# Fitting a minibinder to FliW

The flagellar assembly factor FliW from Myxococcia poses a problem of mixed chemistry. At the site considered here, aromatic rings, leucines and prolines lie beside charged side chains and exposed loop backbone. A binder has to cover nonpolar surface without stranding polar groups away from both water and hydrogen-bond partners.

Target sequence: MSTAKNSTRGSRRSTAKRPPPAPTISTASVDLPAAVESPRFGRVAVDPAKVITFPRGMIGFPAQKRFVLLDHAPGSPFHWLQSVDEGGLAFPVASPLHFVTDYRPEYPSDLAEQVGEYGPEDLWLGVVVSFPPGEGRATLNLKAPVVLNSRSRLGVQLVLDNPAWPLRYALPAGA

Starting binder sequence: MSEEEKRYKELAKKAKKALKEYRKEVKKKPGRFPGHENSKAFQELLKILKKLTPEERVRVFLEGWEEEEEEEQ

The predicted pose of the binder on its target:
Amino acid sequence: MSTAKNSTRGSRRSTAKRPPPAPTISTASVDLPAAVESPRFGRVAVDPAKVITFPRGMIGFPAQKRFVLLDHAPGSPFHWLQSVDEGGLAFPVASPLHFVTDYRPEYPSDLAEQVGEYGPEDLWLGVVVSFPPGEGRATLNLKAPVVLNSRSRLGVQLVLDNPAWPLRYALPAGA
Amino acid sequence: MSEEEKRYKELAKKAKKALKEYRKEVKKKPGRFPGHENSKAFQELLKILKKLTPEERVRVFLEGWEEEEEEEQ
Repeated sequence: MSTAKNSTRGSRRSTAKRPPPAPTISTASVDLPAAVESPRFGRVAVDPAKVITFPRGMIGFPAQKRFVLLDHAPGSPFHWLQSVDEGGLAFPVASPLHFVTDYRPEYPSDLAEQVGEYGPEDLWLGVVVSFPPGEGRATLNLKAPVVLNSRSRLGVQLVLDNPAWPLRYALPAGA
Repeated sequence: MSEEEKRYKELAKKAKKALKEYRKEVKKKPGRFPGHENSKAFQELLKILKKLTPEERVRVFLEGWEEEEEEEQ
């Protein structure tokens, strides 16, 4: 995987009918930076092999399509989905099964069209965590999970129709 | 220590160990994030988490790391 120093972006959608060149010549990915500057994390190195592409962006952020998944802390079940194009943008995410062991989102029938073909071991499931101001409890967005396909490195944020999965599932107080 | 606290501490220790094993496997895989539906390590973690209350699950992931790191120094 090649690392690009100065990214230049053409279109927000990479669905042009005719890709520019056939993949027969040494082609570097010229649009990825070597690092992104984050107010929260400082300089975050961008490994092209680790970049996750969201062709439709995240909800509310349709233009933000390229992310890396960072650990929050060693051993933590929490992660950050850090934009590589806007260093000030990161979504705290967690695997909901750590907290809601019966969470079973219904994936859409066209999931493979959105994130590519996948086998049973390829999908990662996460939810955005929100931290209300003050002493409020953190909440998990069970209504709109993030699904990543490790094979294709594509991601999507879904919106589920099942009322059992609320937008703001409050984590209880710890002991 | 109460019986409930003893039970919690035993389960929490097992959960933290299982989570560490799962994270080690994740780091060895290409792409750095797991497909966890078929991960045996994650399924073992899930079995332990199902024995905890929702409050205890939050406690495990927020409080247990501090204790373990102090013991390992």

The binder has 73 residues in three helices, with a loop between the first two that reaches the target. All structures, and the effects of every change, are computed rather than measured. Each mutant is made from, and compared with, the best design so far, called the reference.

## Helix 1 and the adjoining loop

What is the net effect on binding when the starting design receives p.Arg23Ser?

Result: A predicted net loss, so Arg23 stays. This helix 1 arginine forms a salt bridge with target Asp71, and the mutant cannot be placed reliably on FliW. Serine has neither the charge nor the reach for that pairing, which may cost the starting design an anchor.

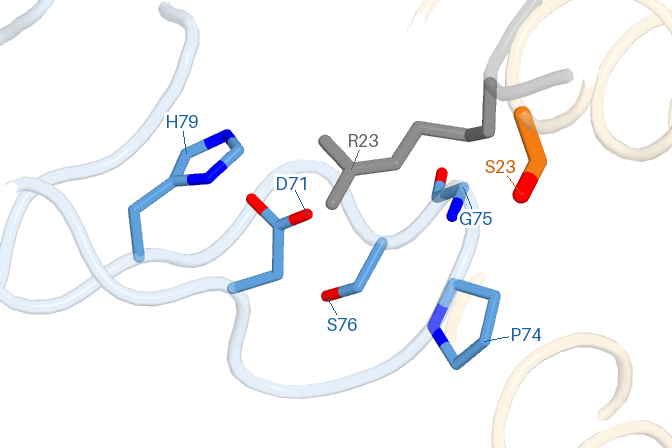
Binder p.Arg23Ser near target Asp71, Pro74, Gly75 and Ser76, with the old side chain gray, the new one orange and target residues blue. In every panel, a dashed line is a polar contact in that particular model; the discussion ignores those that don't recur across predictions.

True or false: p.Pro34Lys would boost the binder's affinity for the target.

Result: False; predicted affinity falls steeply. The binder's loop proline rests against target Trp124, whereas the lysine mutant has no dependable binding position. A flexible, charged side chain probably both loosens the loop and makes a poorer partner for the tryptophan ring.

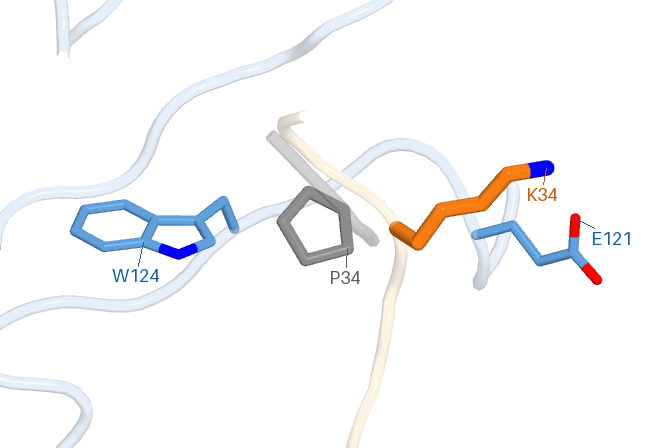
Binder p.Pro34Lys beside target Glu121 and Trp124.

## The helices around target His98

How does p.Leu49Phe look for binding?

Result: Poor; modelled binding deteriorates greatly. Leu49 in binder helix 2 lies against target His98. The mutant's placement is too uncertain to assign contacts, but the larger, rigid ring may not fit the space that leucine fills.

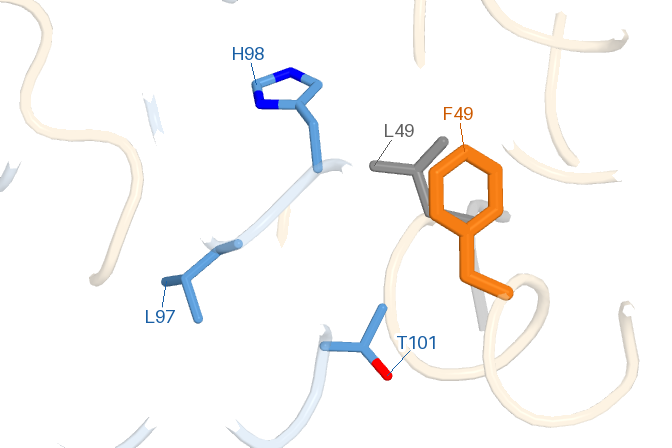
Binder p.Leu49Phe with target Leu97, His98 and Thr101.

What is the net effect on binding of p.Phe61Tyr?

Result: A predicted net gain, and this mutant becomes the reference. The ring in binder helix 3 keeps its contacts with target Pro77, His98 and Phe99, and tyrosine adds a hydrogen bond to His98. Supplying a polar partner without giving up packing probably explains the gain.

The binder also shifts. Its Tyr22 and Lys27 now meet target Gly75 and Pro74, respectively, and its Arg57 hydrogen-bonds to target Thr101. Binder Gly31 loses its backbone hydrogen bond to target Arg153, and binder Val58 leaves target Leu171.

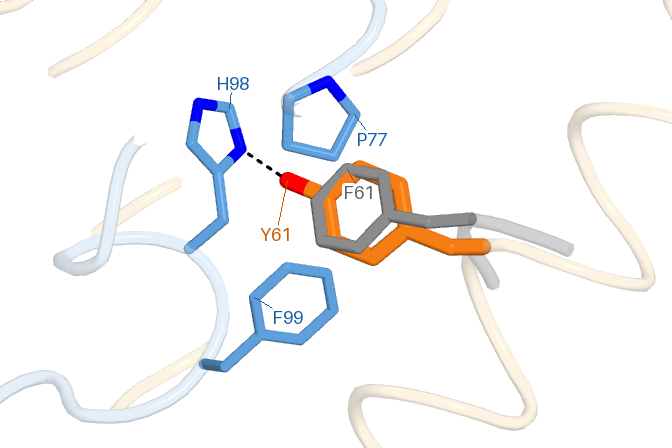
Binder p.Phe61Tyr with target Pro77, His98 and Phe99.

True or false: p.Tyr22Phe/p.Lys27Arg/p.Leu46Ile would raise affinity.

Result: False; computed affinity drops sharply. In the reference, these binder residues touch target Gly75, Pro74 and Thr101, respectively, but no convincing arrangement emerges for the mutant. Although each change is conservative, the missing hydroxyl, broader charged group or altered branching could matter, and their effects cannot be separated.

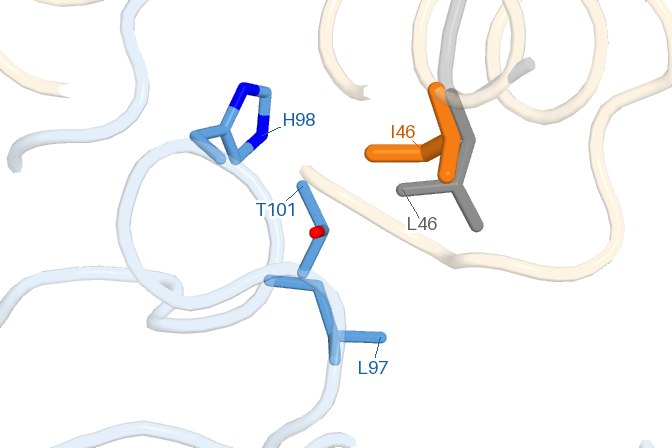
Binder p.Leu46Ile with target Leu97, His98 and Thr101.

## The loop's hydrophobic patch and the interface rim

How does p.Phe33Leu look for binding?

Result: Unremarkable, with predicted binding about the same, so the reference keeps Phe33. This loop residue spans target Ile52, Leu69, Trp124, Leu148, Asn149, Ser150 and Arg153, of which leucine retains Trp124, Leu148 and Ser150. New hydrogen bonds may offset the smaller footprint: the binder's Gly31 backbone pairs with target Arg153, and binder His36 with the backbone of target Glu121.

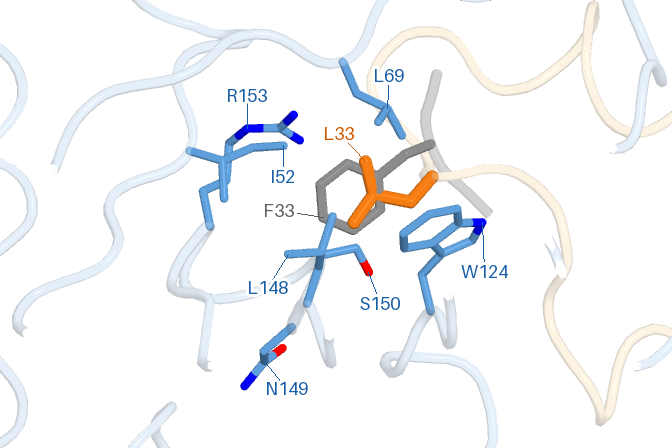
Binder p.Phe33Leu among target Ile52, Leu69, Trp124, Leu148, Ser150 and Arg153.

What is the net effect of p.Phe33Lys/p.Pro34Ile/p.Arg59Asn?

Result: A net loss in expected binding. Neither new loop residue holds steadily to FliW, so the broad packing of binder Phe33 disappears, along with the proline's light touch on target Trp124. In helix 3, binder position 59 trades packing against target Gly174 and Ala175 for a hydrogen bond to the latter's backbone. Lost loop contact is a plausible cause, though no change is tested alone.

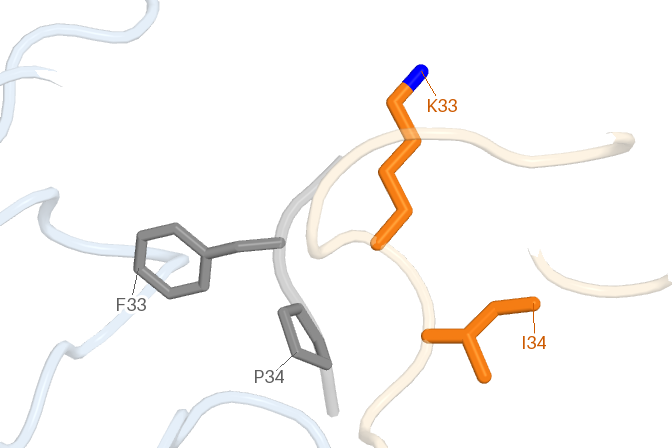
Binder p.Phe33Lys/p.Pro34Ile, with the old binder overlaid on the new pose and no target residue near enough to draw.

True or false: p.Val26His/p.Leu45Glu/p.Arg59Met would strengthen binding.

Result: False; predicted affinity goes down. Binder position 26 loses its faint contact with target Pro74 and Gly75, while binder Met59 keeps target Gly174 but not Ala175. Binder Glu45 hydrogen-bonds to target His98, which leucine only grazed.

As the binder shifts, its Leu19 meets target Gly75, and its Arg23 bonds with target Asp71 and the Ser76 backbone. However, binder Tyr22 and Lys27 lose their packing, and binder Arg57 loses its hydrogen bond to the backbone of target Phe99. The new polar contacts apparently do not repay these losses.

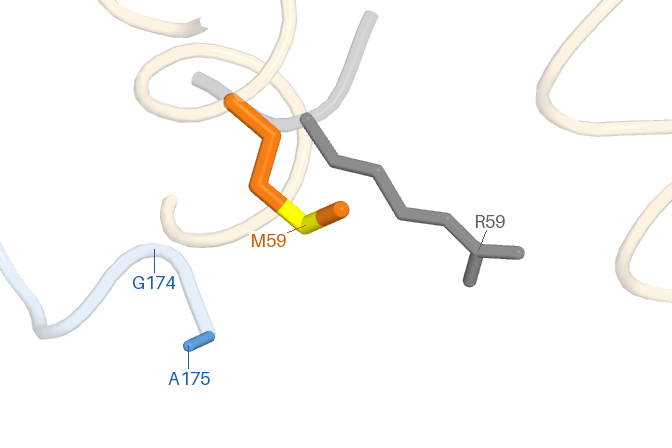
Binder p.Arg59Met beside target Gly174 and Ala175.

## Helix 2 and its neighbors

How does p.Leu46Tyr look for binding?

Result: Unremarkable; modelled binding holds about level, and Leu46 stays. Tyrosine preserves the packing against target Thr101 and adds hydrogen bonds to that residue's backbone and to target Arg104. Binder Tyr22 also reaches target His98. The new bonds may merely replace ones these groups would make with water.

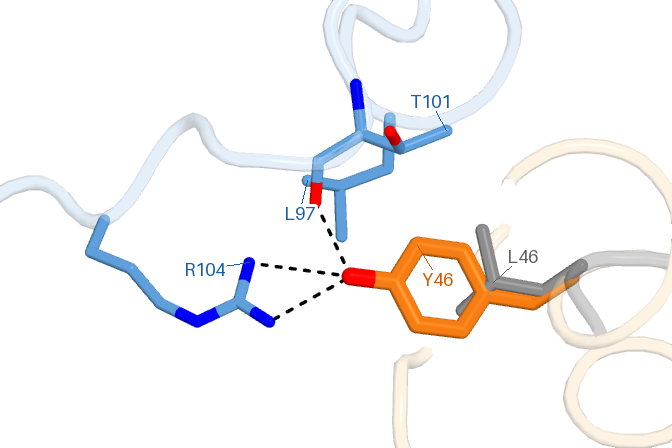
Binder p.Leu46Tyr with target Leu97, Thr101 and Arg104.

What is the net effect when the reference receives p.Glu44Asn?

Result: Essentially none is predicted, and the change is not kept. Neither side chain at this helix 2 position makes lasting contact with FliW, which likely explains why removing the charge matters so little.

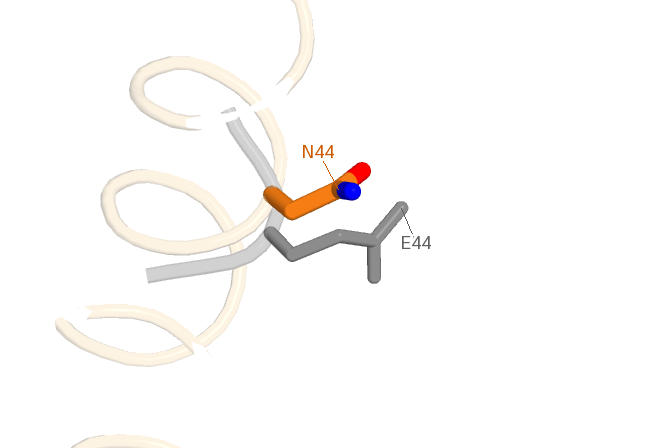
Binder p.Glu44Asn, with no target residue close enough to show.

True or false: p.Phe33Leu/p.Asn38Tyr/p.Pro54Leu would boost affinity.

Result: True, predicted affinity goes up, and all three changes enter the reference. In the binder's loop, Leu33 covers only target Trp124 and Leu148. Binder Tyr38 lies against target Pro120 and Glu121, where asparagine bonded to the former's backbone and touched the latter. In helix 3, binder Pro54 only brushed target Tyr169 and Pro172, whereas leucine packs against both and against Phe99. Binder Val58 loses target Gly174.

Because p.Phe33Leu alone is about neutral, the added packing at positions 38 or 54 is the likelier source of the gain, though neither can be credited individually.

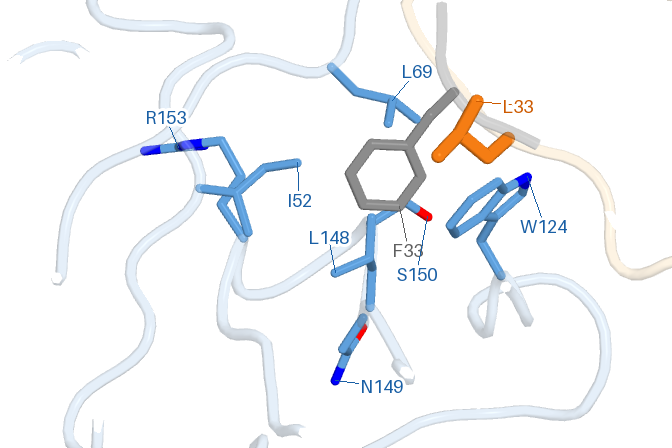
Binder p.Phe33Leu in the combined mutant, with target Ile52, Leu69, Trp124 and Leu148.

## Contacts flanking target His98

How does p.Tyr22Arg look for binding?

Result: Poor; computed binding weakens. Tyr22 in binder helix 1 lies against target Gly75 and His98. Arginine finds no stable partner, and neighboring binder Arg23 also loses its contact with Gly75. A flat ring seems better suited to this surface than a flexible, charged chain.

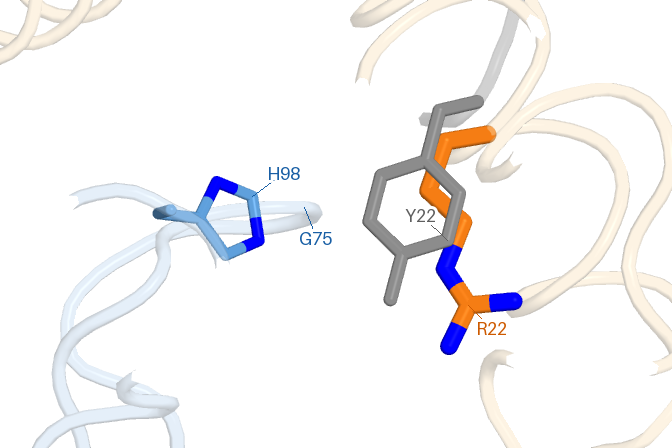
Binder p.Tyr22Arg with target Gly75 and His98.

What is the net effect of p.Pro34Tyr/p.Leu45Asn/p.Leu49Ser?

Result: A large net loss in predicted binding. Binder Pro34 has no persistent contact in this reference, and tyrosine only skims target Glu121, Leu123 and Trp124. In helix 2, Asn45 loses a slight contact with target His98, while Ser49 gives up packing there and merely grazes target Thr101. Stripping leucines from around the histidine may be responsible, but so may removing the loop's proline.

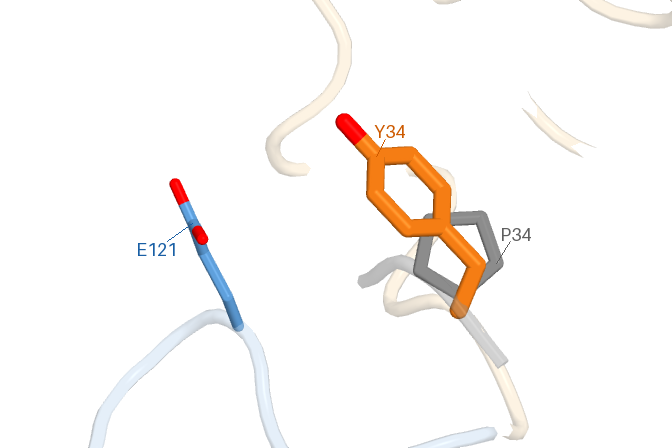
Binder p.Pro34Tyr near target Glu121.

True or false: p.Arg57Gln would increase affinity.

Result: False; expected affinity is far lower. Arg57 in binder helix 3 lies along target Phe99 and Thr101, hydrogen-bonding to the Phe99 backbone and to Thr101. The mutant has no trustworthy placement. Glutamine, shorter and uncharged, probably cannot reproduce this combination of packing and hydrogen bonding.

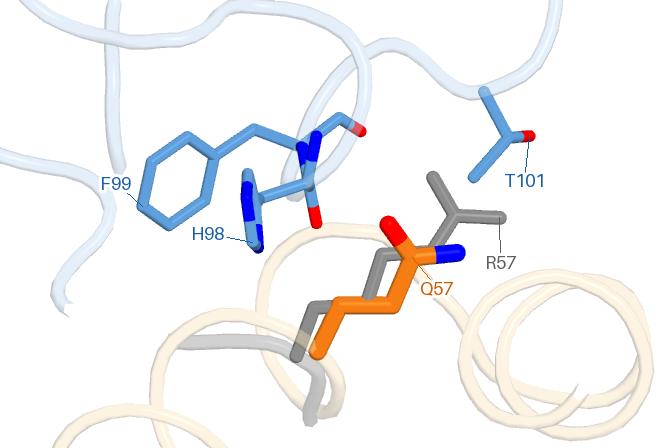
Binder p.Arg57Gln overlaid on the earlier design's pose, with target His98, Phe99 and Thr101.

## The target loop around Pro74 and the binder's helix 3

How does p.Lys27Glu look for binding?

Result: Unremarkable, with little predicted difference, so Lys27 stays. Both side chains reach from helix 1 to target Pro74, and binder Arg23 gains a hydrogen bond to that proline's backbone. Tolerance of the charge reversal suggests that this contact relies on the side chain's carbon stem.

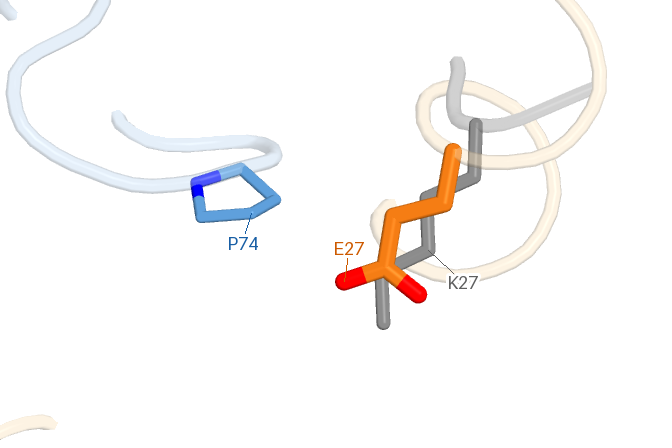
Binder p.Lys27Glu beside target Pro74.

What is the net effect on binding of p.Tyr61Phe?

Result: A predicted net loss, so Tyr61 stays. Binder Tyr61 touches target Pro77 and His98 and hydrogen-bonds to the histidine. Phenylalanine leaves His98 and settles against target Ser76, Pro77 and Phe78. Together with the earlier opposite change, this supports the inference that the hydroxyl's bond to His98 is valuable.

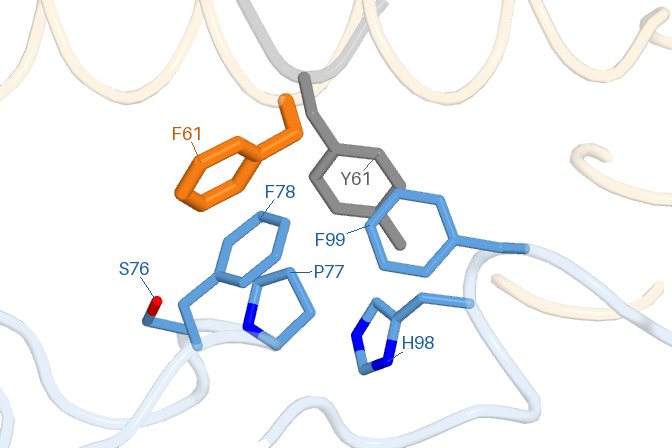
Binder p.Tyr61Phe with target Ser76, Pro77, Phe78, His98 and Phe99.

True or false: p.Trp65Phe would boost affinity.

Result: True, modelled affinity rises, and this mutant becomes the reference. In binder helix 3, tryptophan lies against target His72 and Ala73, whereas phenylalanine meets target Ser76. Binder Arg23 exchanges packing against target Gly75 for a hydrogen bond to the Pro74 backbone. That bond also appears with the neutral p.Lys27Glu, so a better fit of the smaller ring is perhaps the likelier explanation.

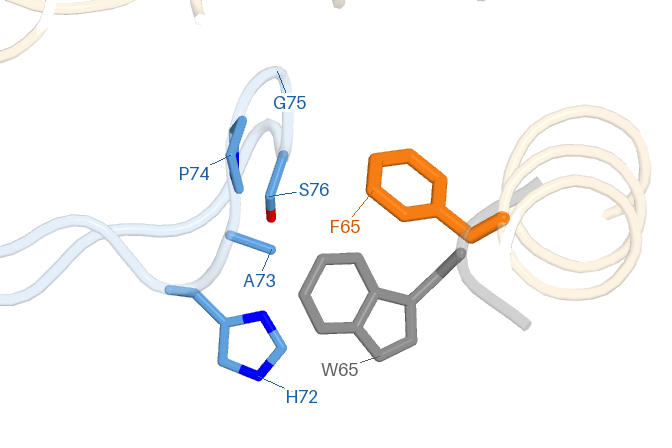
Binder p.Trp65Phe along the target segment from His72 to Ser76.

How does p.Glu70Lys look for binding?

Result: Unremarkable; computed binding is about unchanged, and Glu70 stays. This position near the end of binder helix 3 has no steady hold on FliW with either residue, so its charge probably matters little to the interface.

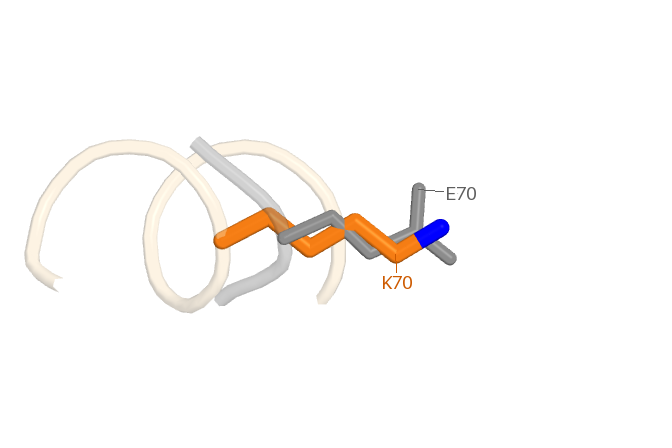
Binder p.Glu70Lys, with no target residue within drawing range.

## The whole interface

The best design carries p.Phe33Leu/p.Asn38Tyr/p.Pro54Leu/p.Phe61Tyr/p.Trp65Phe. It is predicted to bind far better than the starting design, and its interface is modelled with confidence.

Final binder sequence: MSEEEKRYKELAKKAKKALKEYRKEVKKKPGRLPGHEYSKAFQELLKILKKLTLEERVRVYLEGFEEEEEEEQ

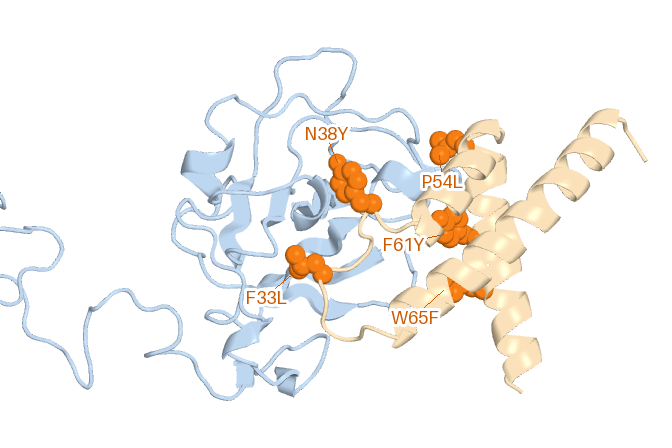
The final complex, with FliW pale blue, the binder pale orange and side chains that differ from the start shown as orange spheres.

The predictions favor a binder centered on target His98, Phe99 and Thr101, with side chains that pack and hydrogen-bond at once. The clearest cases are tyrosine at binder position 61 and arginine at 57. Nonpolar binder residues Phe42, Leu46, Leu49 and Val58 surround them, with leucine strongly preferred to phenylalanine at 49. Binder Leu54 extends this patch toward target Tyr169 and Pro172, although it and Tyr38 are supported only as part of a combined change.

In the binder's loop, the predictions favor leucine or phenylalanine at 33, facing target Leu148, and proline at 34. In the final complex, that proline packs against target Leu69, His79 and Trp124, and its backbone hydrogen-bonds to Trp124. Along target Pro74 to Ser76, the preferred binder residues are tyrosine at 22, arginine at 23 and phenylalanine rather than tryptophan at 65.

The predictions argue against shortening binder Arg23 or Arg57, removing the Tyr61 hydroxyl, or putting a positive charge at 22 or 34. Combined changes also cast doubt on lysine at 33 and polar replacements for the leucines at 45 and 49. Altering charge at binder positions 27, 44 or 70, or adding hydrogen bonds at 46, brings no clear predicted benefit.